# A helical minibinder against an ADP-ribosylation factor family protein

The starting design is an 82-residue minibinder that lays two helices, joined by a short loop, across an ADP-ribosylation factor family protein.

Starting design: NREELEKLMEEFMKEMDKRMKDHFKRFFRFLESPDEDEEDKFEGEREREFMIKEFIEMMKIFFIVFIVMIIELEEEEEKEKQ

Target: MYHLAKSLYLYATSKEEYSVLLLGLDNAGKTTLLSQIKAFYLPRPDGAPAPNPGKTVPTVGQNVATIPLPDMYLKIWDVGGQISMRGLWQSYYASCHAIIFVVDSTDVGQDPDITRLPSSASRRPSSASGPSGNNPATSPSPSFSEQMAGINAASDFGRLDECRQVLESVLQSADVAGVPILVLANKQDREDCVEVVRIKEGFVRRVFEGEKGGGVRDSRVLPVSALLGSGVQEAVEWVRSRVKWNKEGRPPVMK

Folding the sequences together gives this model.
Amino acid sequence: MYHLAKSLYLYATSKEEYSVLLLGLDNAGKTTLLSQIKAFYLPRPDGAPAPNPGKTVPTVGQNVATIPLPDMYLKIWDVGGQISMRGLWQSYYASCHAIIFVVDSTDVGQDPDITRLPSSASRRPSSASGPSGNNPATSPSPSFSEQMAGINAASDFGRLDECRQVLESVLQSADVAGVPILVLANKQDREDCVEVVRIKEGFVRRVFEGEKGGGVRDSRVLPVSALLGSGVQEAVEWVRSRVKWNKEGRPPVMK
Amino acid sequence: NREELEKLMEEFMKEMDKRMKDHFKRFFRFLESPDEDEEDKFEGEREREFMIKEFIEMMKIFFIVFIVMIIELEEEEEKEKQ
């Protein structure tokens, strides 16, 4: 019967819709990242120029994009990262299937958990280690100007602490229990960025393995440059696979 | 009628081809990723297992739809003889 074949065809070819929540501090690059995702995956009208990813403003409310993939739609919610907007995040938690948490790799300051980790090129010897900070020797008596610069650098230390507190609050919400989380180390195009391995080991792992890390979930840390678009496709592919694998725990909307 | 079924079958075969190509592209991209440590190796084994499971489920569904379409085409052909 034609109606049965058509019904099965529509069922078999329908695309599941998964909601993805794009989180992170203000100026982490969430809006630029979303613009790049849209540029890679949405058809552009009639010769329109590519969006300019370097000209974004802080997100005050929300931006949403539905990304068509061959087997699904990813509905990506970019909710503002300013402290006044973070209360809105919880309204999206119960309905999301994955979280992308964006970290500014250039705004880690002088966090000792990151600055003490060896780079991939400079491994810390276990038995011969001096102070873990890598820079035990300092200049003799810094000038007043250098002292004031050091004080200002220490005050910038709180952005990674703020980022940690935000990520911990997300992980402890029961509404996102078991939700896959992709942490993106953004701004890897910058010379002043911290290497991904340091962000993974010194920040992300410590949060996830800490007492506020929550339960078991799929997670990963990937390097990206939202400005250049590098790493964007790998990020989307990770999310695409993990929302499908978690389908029994968090079923999609059928379209 | 038969023309509508043939068009539907053509669209189904096109969609199936698109999804098969996408699945193989994803699978080969996974195979090209280097394993850097034990965590990456464990994650790669999990990923392969899920991709195989996903492929099998996709093929089951496409096979069922294809069989139903063949049966309905044969029924329409018999109606046209009468």

The binder covers two chemically different surfaces. Its L8, F12, V65, V68 and M69 gather around the target's largely nonpolar N-terminal helix, while D22, R26, E39, E43, R46, E47 and E54 form salt bridges with a charged face near the target's C-terminus. All structures and binding effects described here come from computation rather than measurement.

Each variant is made from the running best and compared with it, and its swaps are dropped unless it takes that place. Target residues are labelled as such; all others belong to the binder.

## The N-terminal helix and the charged face

The first variant combines R19N, R29Y and E47A. R19 hydrogen-bonds to the backbone of target T13, R29 has no steady partner, and E47 pairs with target R242 while resting on target W245. The combination is computed to be unfavorable. The binder cannot be placed reliably, so the loss of polar contacts is only a possible explanation.

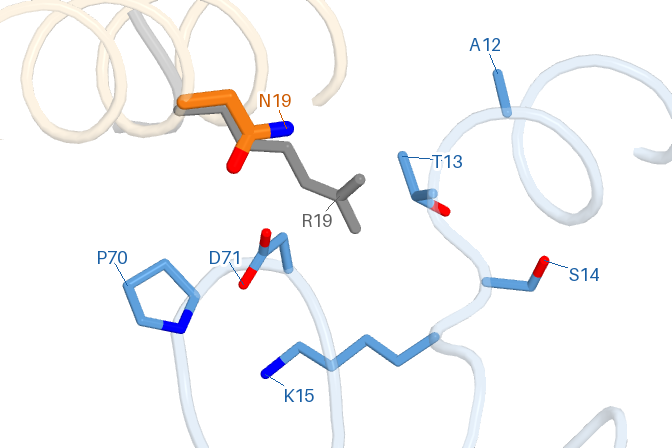
R19N with target A12, T13, K15, P70 and D71, showing the old side chain in gray, the new in orange and target residues in blue. Here and below, any dashes link polar atoms that lie close in one sampled model; the text counts only contacts that most of the models share.

R26N, R46N and V65L reach both surfaces. R26 and R46 form salt bridges with target E237 and D218, respectively, and V65 lies against target L8. This variant is computed to be strongly unfavorable and has no dependable binding geometry. Asparagine lacks arginine's charge and reach, which may matter here, although the larger leucine could also contribute.

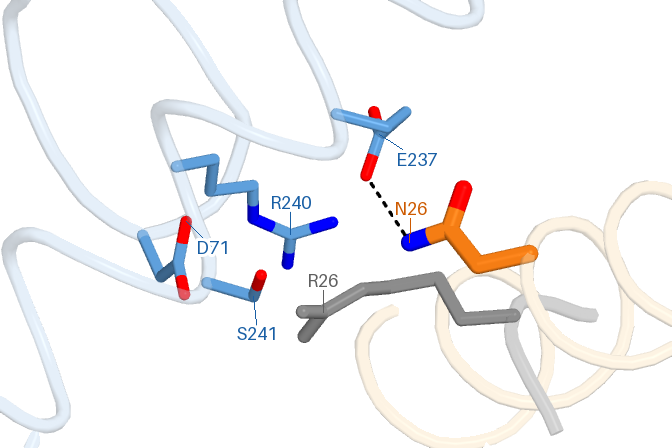
R26N with target D71, E237, R240 and S241.

Next come E4R, E47V and E72D. E4 touches target Y2, E47 pairs with target R242, and E72 hydrogen-bonds to the backbone of target M1, Y2 and A5. The computed effect is neutral. R4 still meets target Y2, V47 keeps only target W245, and D72 merely rests on target M1. The lost bonds may be dispensable, or offset by new ones from R19 and R26 to target A12 and S241.

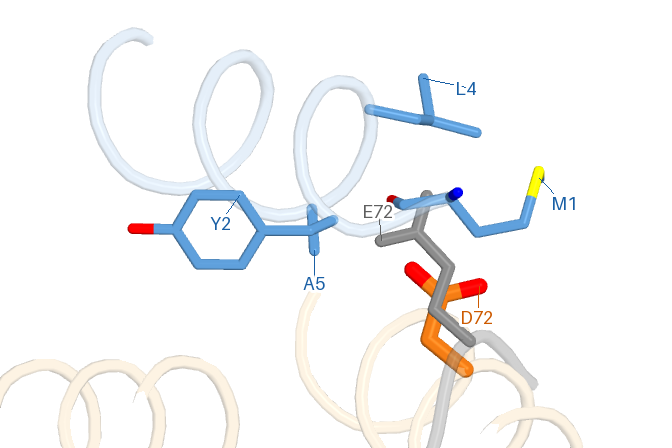
E72D with target M1, Y2, L4 and A5.

F12L and M69I alter two side chains that both press on target Y9. The pair is computed to be favorable, and both swaps enter the running best. L12 keeps the tyrosine contact, while I69 only grazes target A5. Elsewhere, V65 reaches target Y9, F62 meets target T13, and R19 bonds to the backbone of target P70. Less bulk around the tyrosine may let the helices settle together.

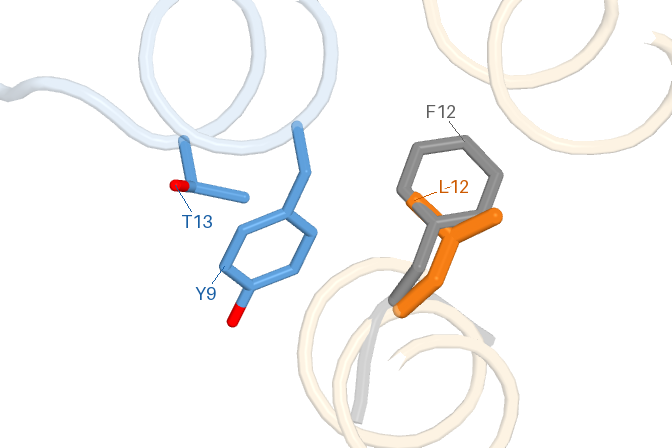
F12L with target Y9 and T13.

## The charged face and its borders

E36L, E43D and E54D replace three glutamates. E36, in the loop, has no regular contact; E43 pairs with target R242 but sits near the like-charged target D218; and E54 pairs with target K244. Computed to be favorable, this variant becomes the running best. L36 now covers target V196, D43 engages target R220, R242 and W238, and D54 keeps its salt bridge. Both the added nonpolar contact and the better-placed acid at position 43 are plausible contributors.

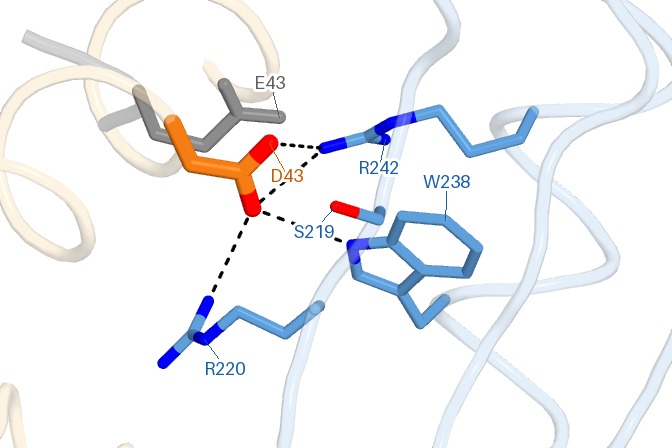
E43D with target S219, R220, W238 and R242.

The next variant carries R26D, R29N and D40E. R26 contacts target E237, R240 and S241, R29 leans on target E237, and D40 bridges target K200 and R220. These swaps are computed to be unfavorable. None of the new residues holds a steady contact. Target E237 probably repels D26, and the longer glutamate at position 40 may fit poorly despite keeping its charge.

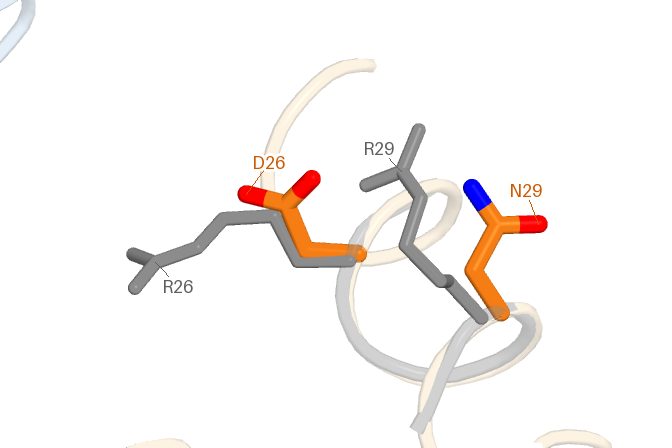
R26D and R29N, with the old binder laid onto the new pose and no target residue near enough to draw.

D22Q, D43Y and D54Y exchange acids that pair with target R240, with target R220 and R242, and with target K244, respectively. The computed result is strongly unfavorable, and no trustworthy complex emerges. Removing several partners of basic residues while adding two bulky rings probably spoils the match in both charge and shape.

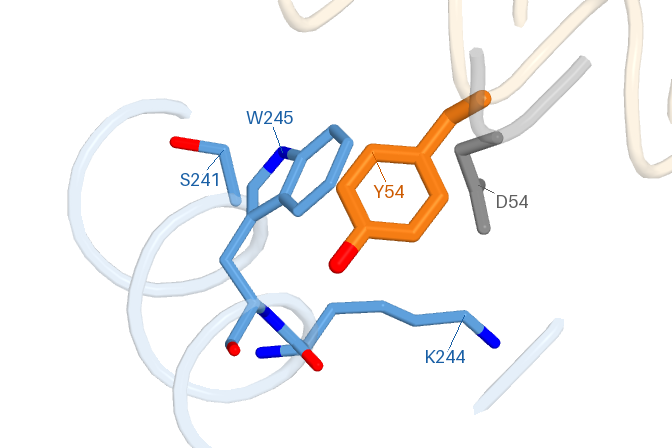
D54Y with target S241, K244 and W245.

E15P, R46M and E47R follow. E15 touches target T13, R46 contacts target D218 and W245, and E47 bonds to target S241 and R242. Together they are computed to be markedly unfavorable, leaving the binder's position uncertain. Proline may disrupt the first helix, methionine cannot form a salt bridge, and R47 would face a like charge in target R242.

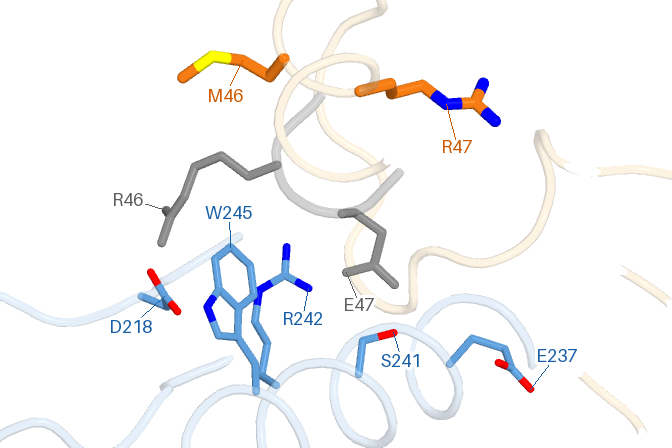
E47R and R46M laid onto the earlier design's pose, with target D218, E237, S241, R242 and W245.

K18I and E75I change residues with no lasting target contact in the running best. The variant is computed to be neutral. I18 gains a contact with target P70, while I75 stays unengaged, suggesting that a small nonpolar addition at this border offers little.

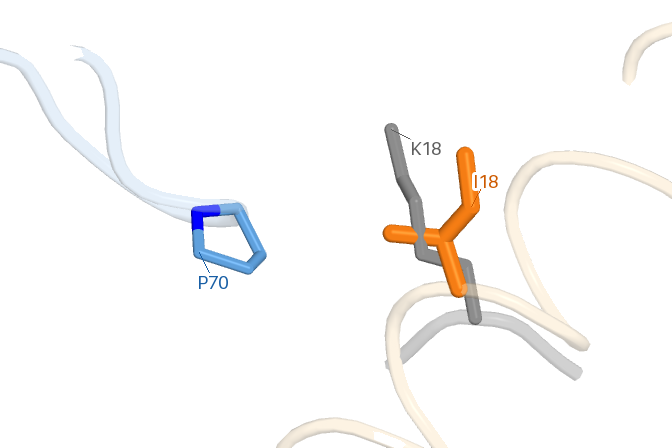
K18I with target P70.

E47Q and E72S replace the acid bonded to target S241 and R242 and the acid bonded to the backbone of target A5. The computed outcome is essentially unchanged. Q47 lies against target W238, S72 against target M1, and P34 now meets target P223. Neither carboxylate appears essential.

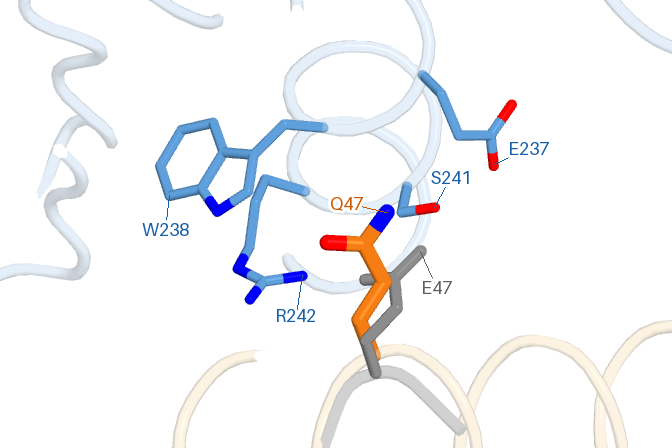
E47Q with target E237, W238, S241 and R242.

E47M revisits the same partner of target R242, together with V68A, where valine touches target L4, A5 and L8. This pair is computed to be neutral too. M47 spreads across target E237, W238 and S241, whereas A68 retains only target A5. Methionine's packing may compensate for the lost contacts.

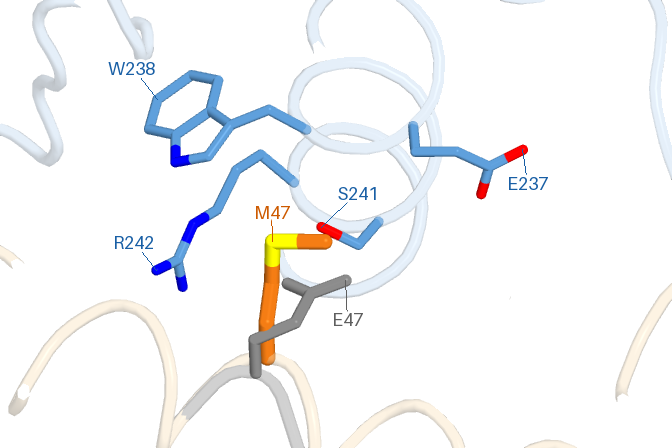
E47M with target E237, W238, S241 and R242.

Another variant joins L8H, D43N and R46Y. Binder L8 nestles among target A5, K6 and Y9, D43 pairs with target R220 and R242, and R46 pairs with target D218. The set is computed to be strongly unfavorable, with no clear placement on the target. A polar ring in the nonpolar patch and the removal of two charges could weaken both surfaces at once.

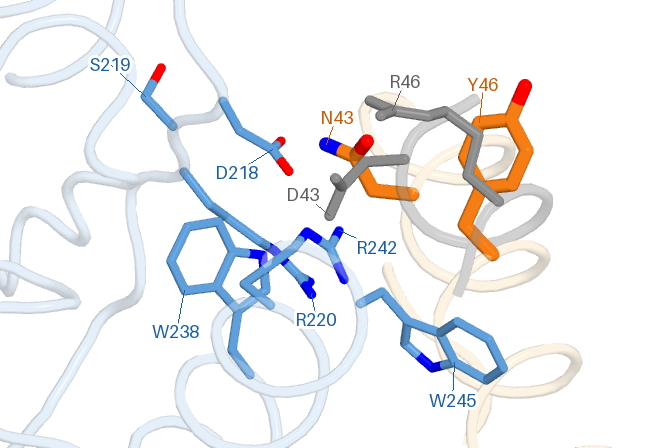
D43N and R46Y with target D218, R220, W238, R242 and W245.

## Around the connecting loop

F30V, D35P and G44N fall in and around the loop. Of the old residues, only D35 has a steady partner, target R220. The swaps are computed to be favorable and pass into the running best. N44 hydrogen-bonds to target R220, while V30 and P35 make no stable contact. The new bond may help, or proline may stiffen the loop, but contacts alone do not explain why the trade pays.

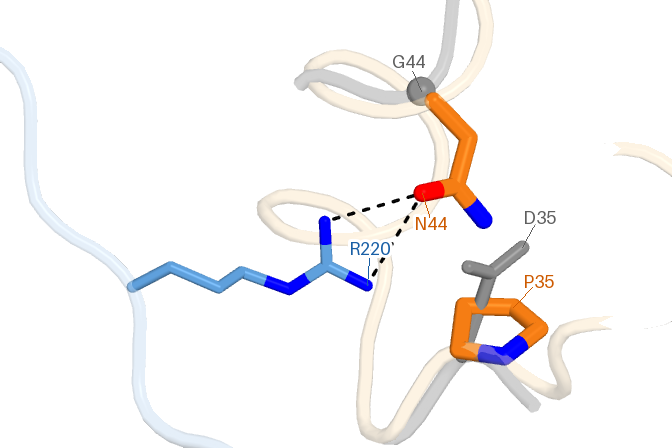
G44N and D35P with target R220.

L12I, R26F and E47T come next. L12 rests on target Y9, R26 bonds to target E237 and S241, and E47 to target S241 and R242. The computed effect is unfavorable. I12 keeps its contact and T47 hydrogen-bonds to target R242, but F26 only lies against target E237. Since position 47 has tolerated other residues, losing the arginine's polar bonds is the likelier cause.

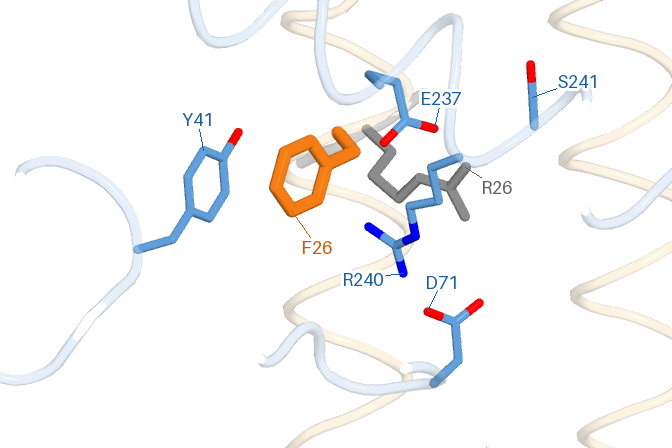
R26F with target Y41, D71, E237, R240 and S241.

F28N, S33M and I61K alter two unengaged residues and an isoleucine that touches target A12. They are computed to be neither favorable nor unfavorable. M33 reaches target E234, and K61 contacts target Y11 and A12, its hydrocarbon stem perhaps standing in for isoleucine.

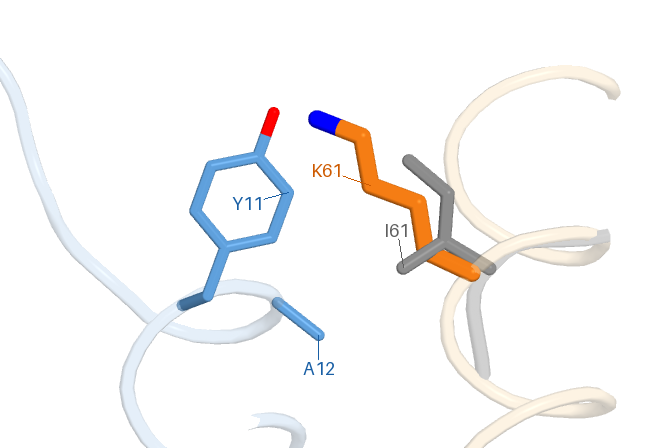
I61K with target Y11 and A12.

## The two ends of the interface

E32N, E72F and E75I remove three acids. E32 has no fixed partner, E72 touches target M1 and bonds to the backbone of target Y2, and E75 brushes target M1. The change is computed to be neutral. F72 covers target M1, L4 and A5, and I75 meets target M1, but V68 loses target L4 and A5. The ring seems mainly to take over existing packing.

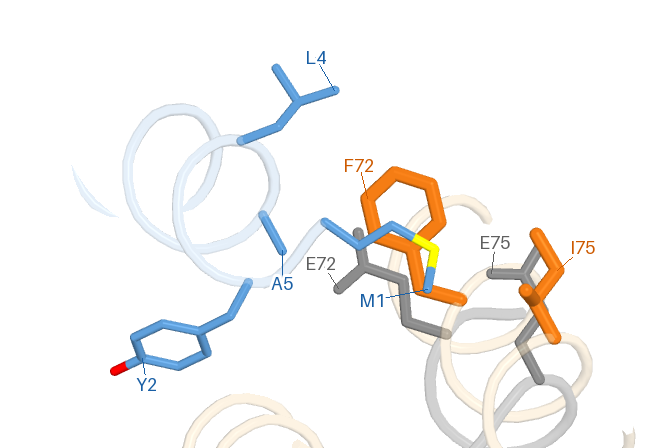
E72F and E75I with target M1, Y2, L4 and A5.

R26D, D40W and V65G replace the partners of target E237, of target K200 and R220, and of target L8 and Y9, respectively. This combination is computed to be strongly unfavorable, and its bound arrangement is unresolved. Charge reversal, a bulky ring in place of an acid, and a helix-destabilizing glycine could each be responsible.

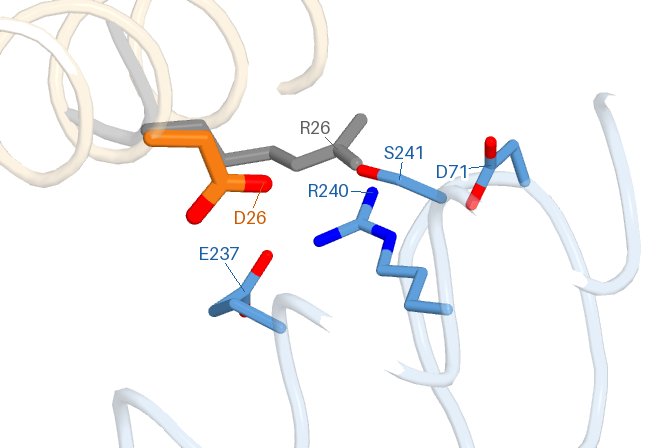
R26D laid onto the earlier design's pose, with target D71, E237, R240 and S241.

L8A and D40N change the leucine seated among target A5, K6 and Y9 and the acid between target K200 and R220. The pair is computed to be strongly unfavorable. A8 scarcely reaches target Y9, and N40 only skims the two basic residues. Nonpolar bulk and negative charge may both matter, though their effects cannot be separated here.

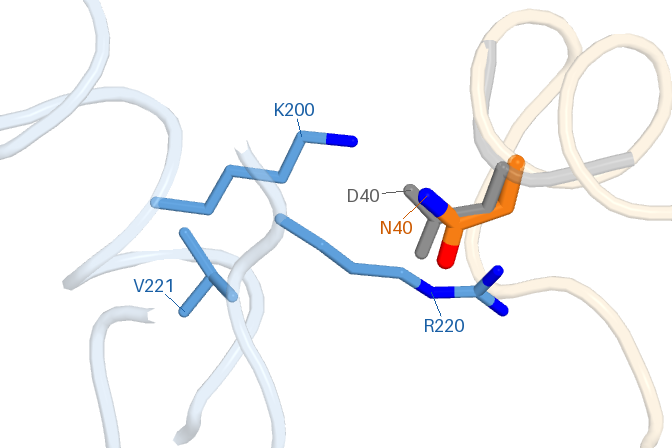
D40N with target K200, R220 and V221.

## The whole interface

The overall best design carries F12L, F30V, D35P, E36L, E43D, G44N, E54D and M69I. It is computed to be far more favorable than the start, with a confidently predicted interface.

Final design: NREELEKLMEELMKEMDKRMKDHFKRFFRVLESPPLDEEDKFDNEREREFMIKDFIEMMKIFFIVFIVIIIELEEEEEKEKQ

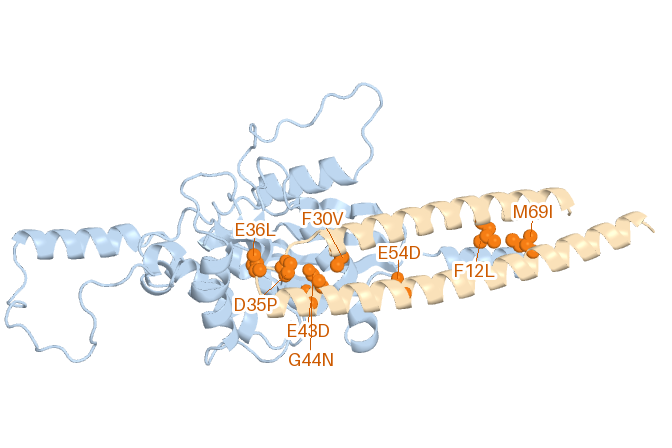
The final complex, with the target in pale blue, the binder in pale orange and side chains that differ from the start as orange spheres.

The predictions favor a binder that satisfies both target surfaces, although every variant bundles swaps, so individual preferences remain inferences. Against the target's N-terminal helix, they favor medium-sized aliphatic side chains: leucines at 8 and 12 and valine at 65, with isoleucine alongside at 69. On the charged face, they favor short acids at 40 and 43 for target K200, R220 and R242, supported by aspartates at 22 and 54, and arginines at 26 and 46 for target E237 and D218. Around the loop, P35, L36 and N44 belong to favorable combinations.

Positions 47, 61, 68 and 72 accept some quite different side chains without a computed gain or loss. The predictions argue against making position 8 small or polar, replacing the arginines at 26 and 46, neutralizing or enlarging the central aspartates, and putting proline or glycine at contact positions within the helices.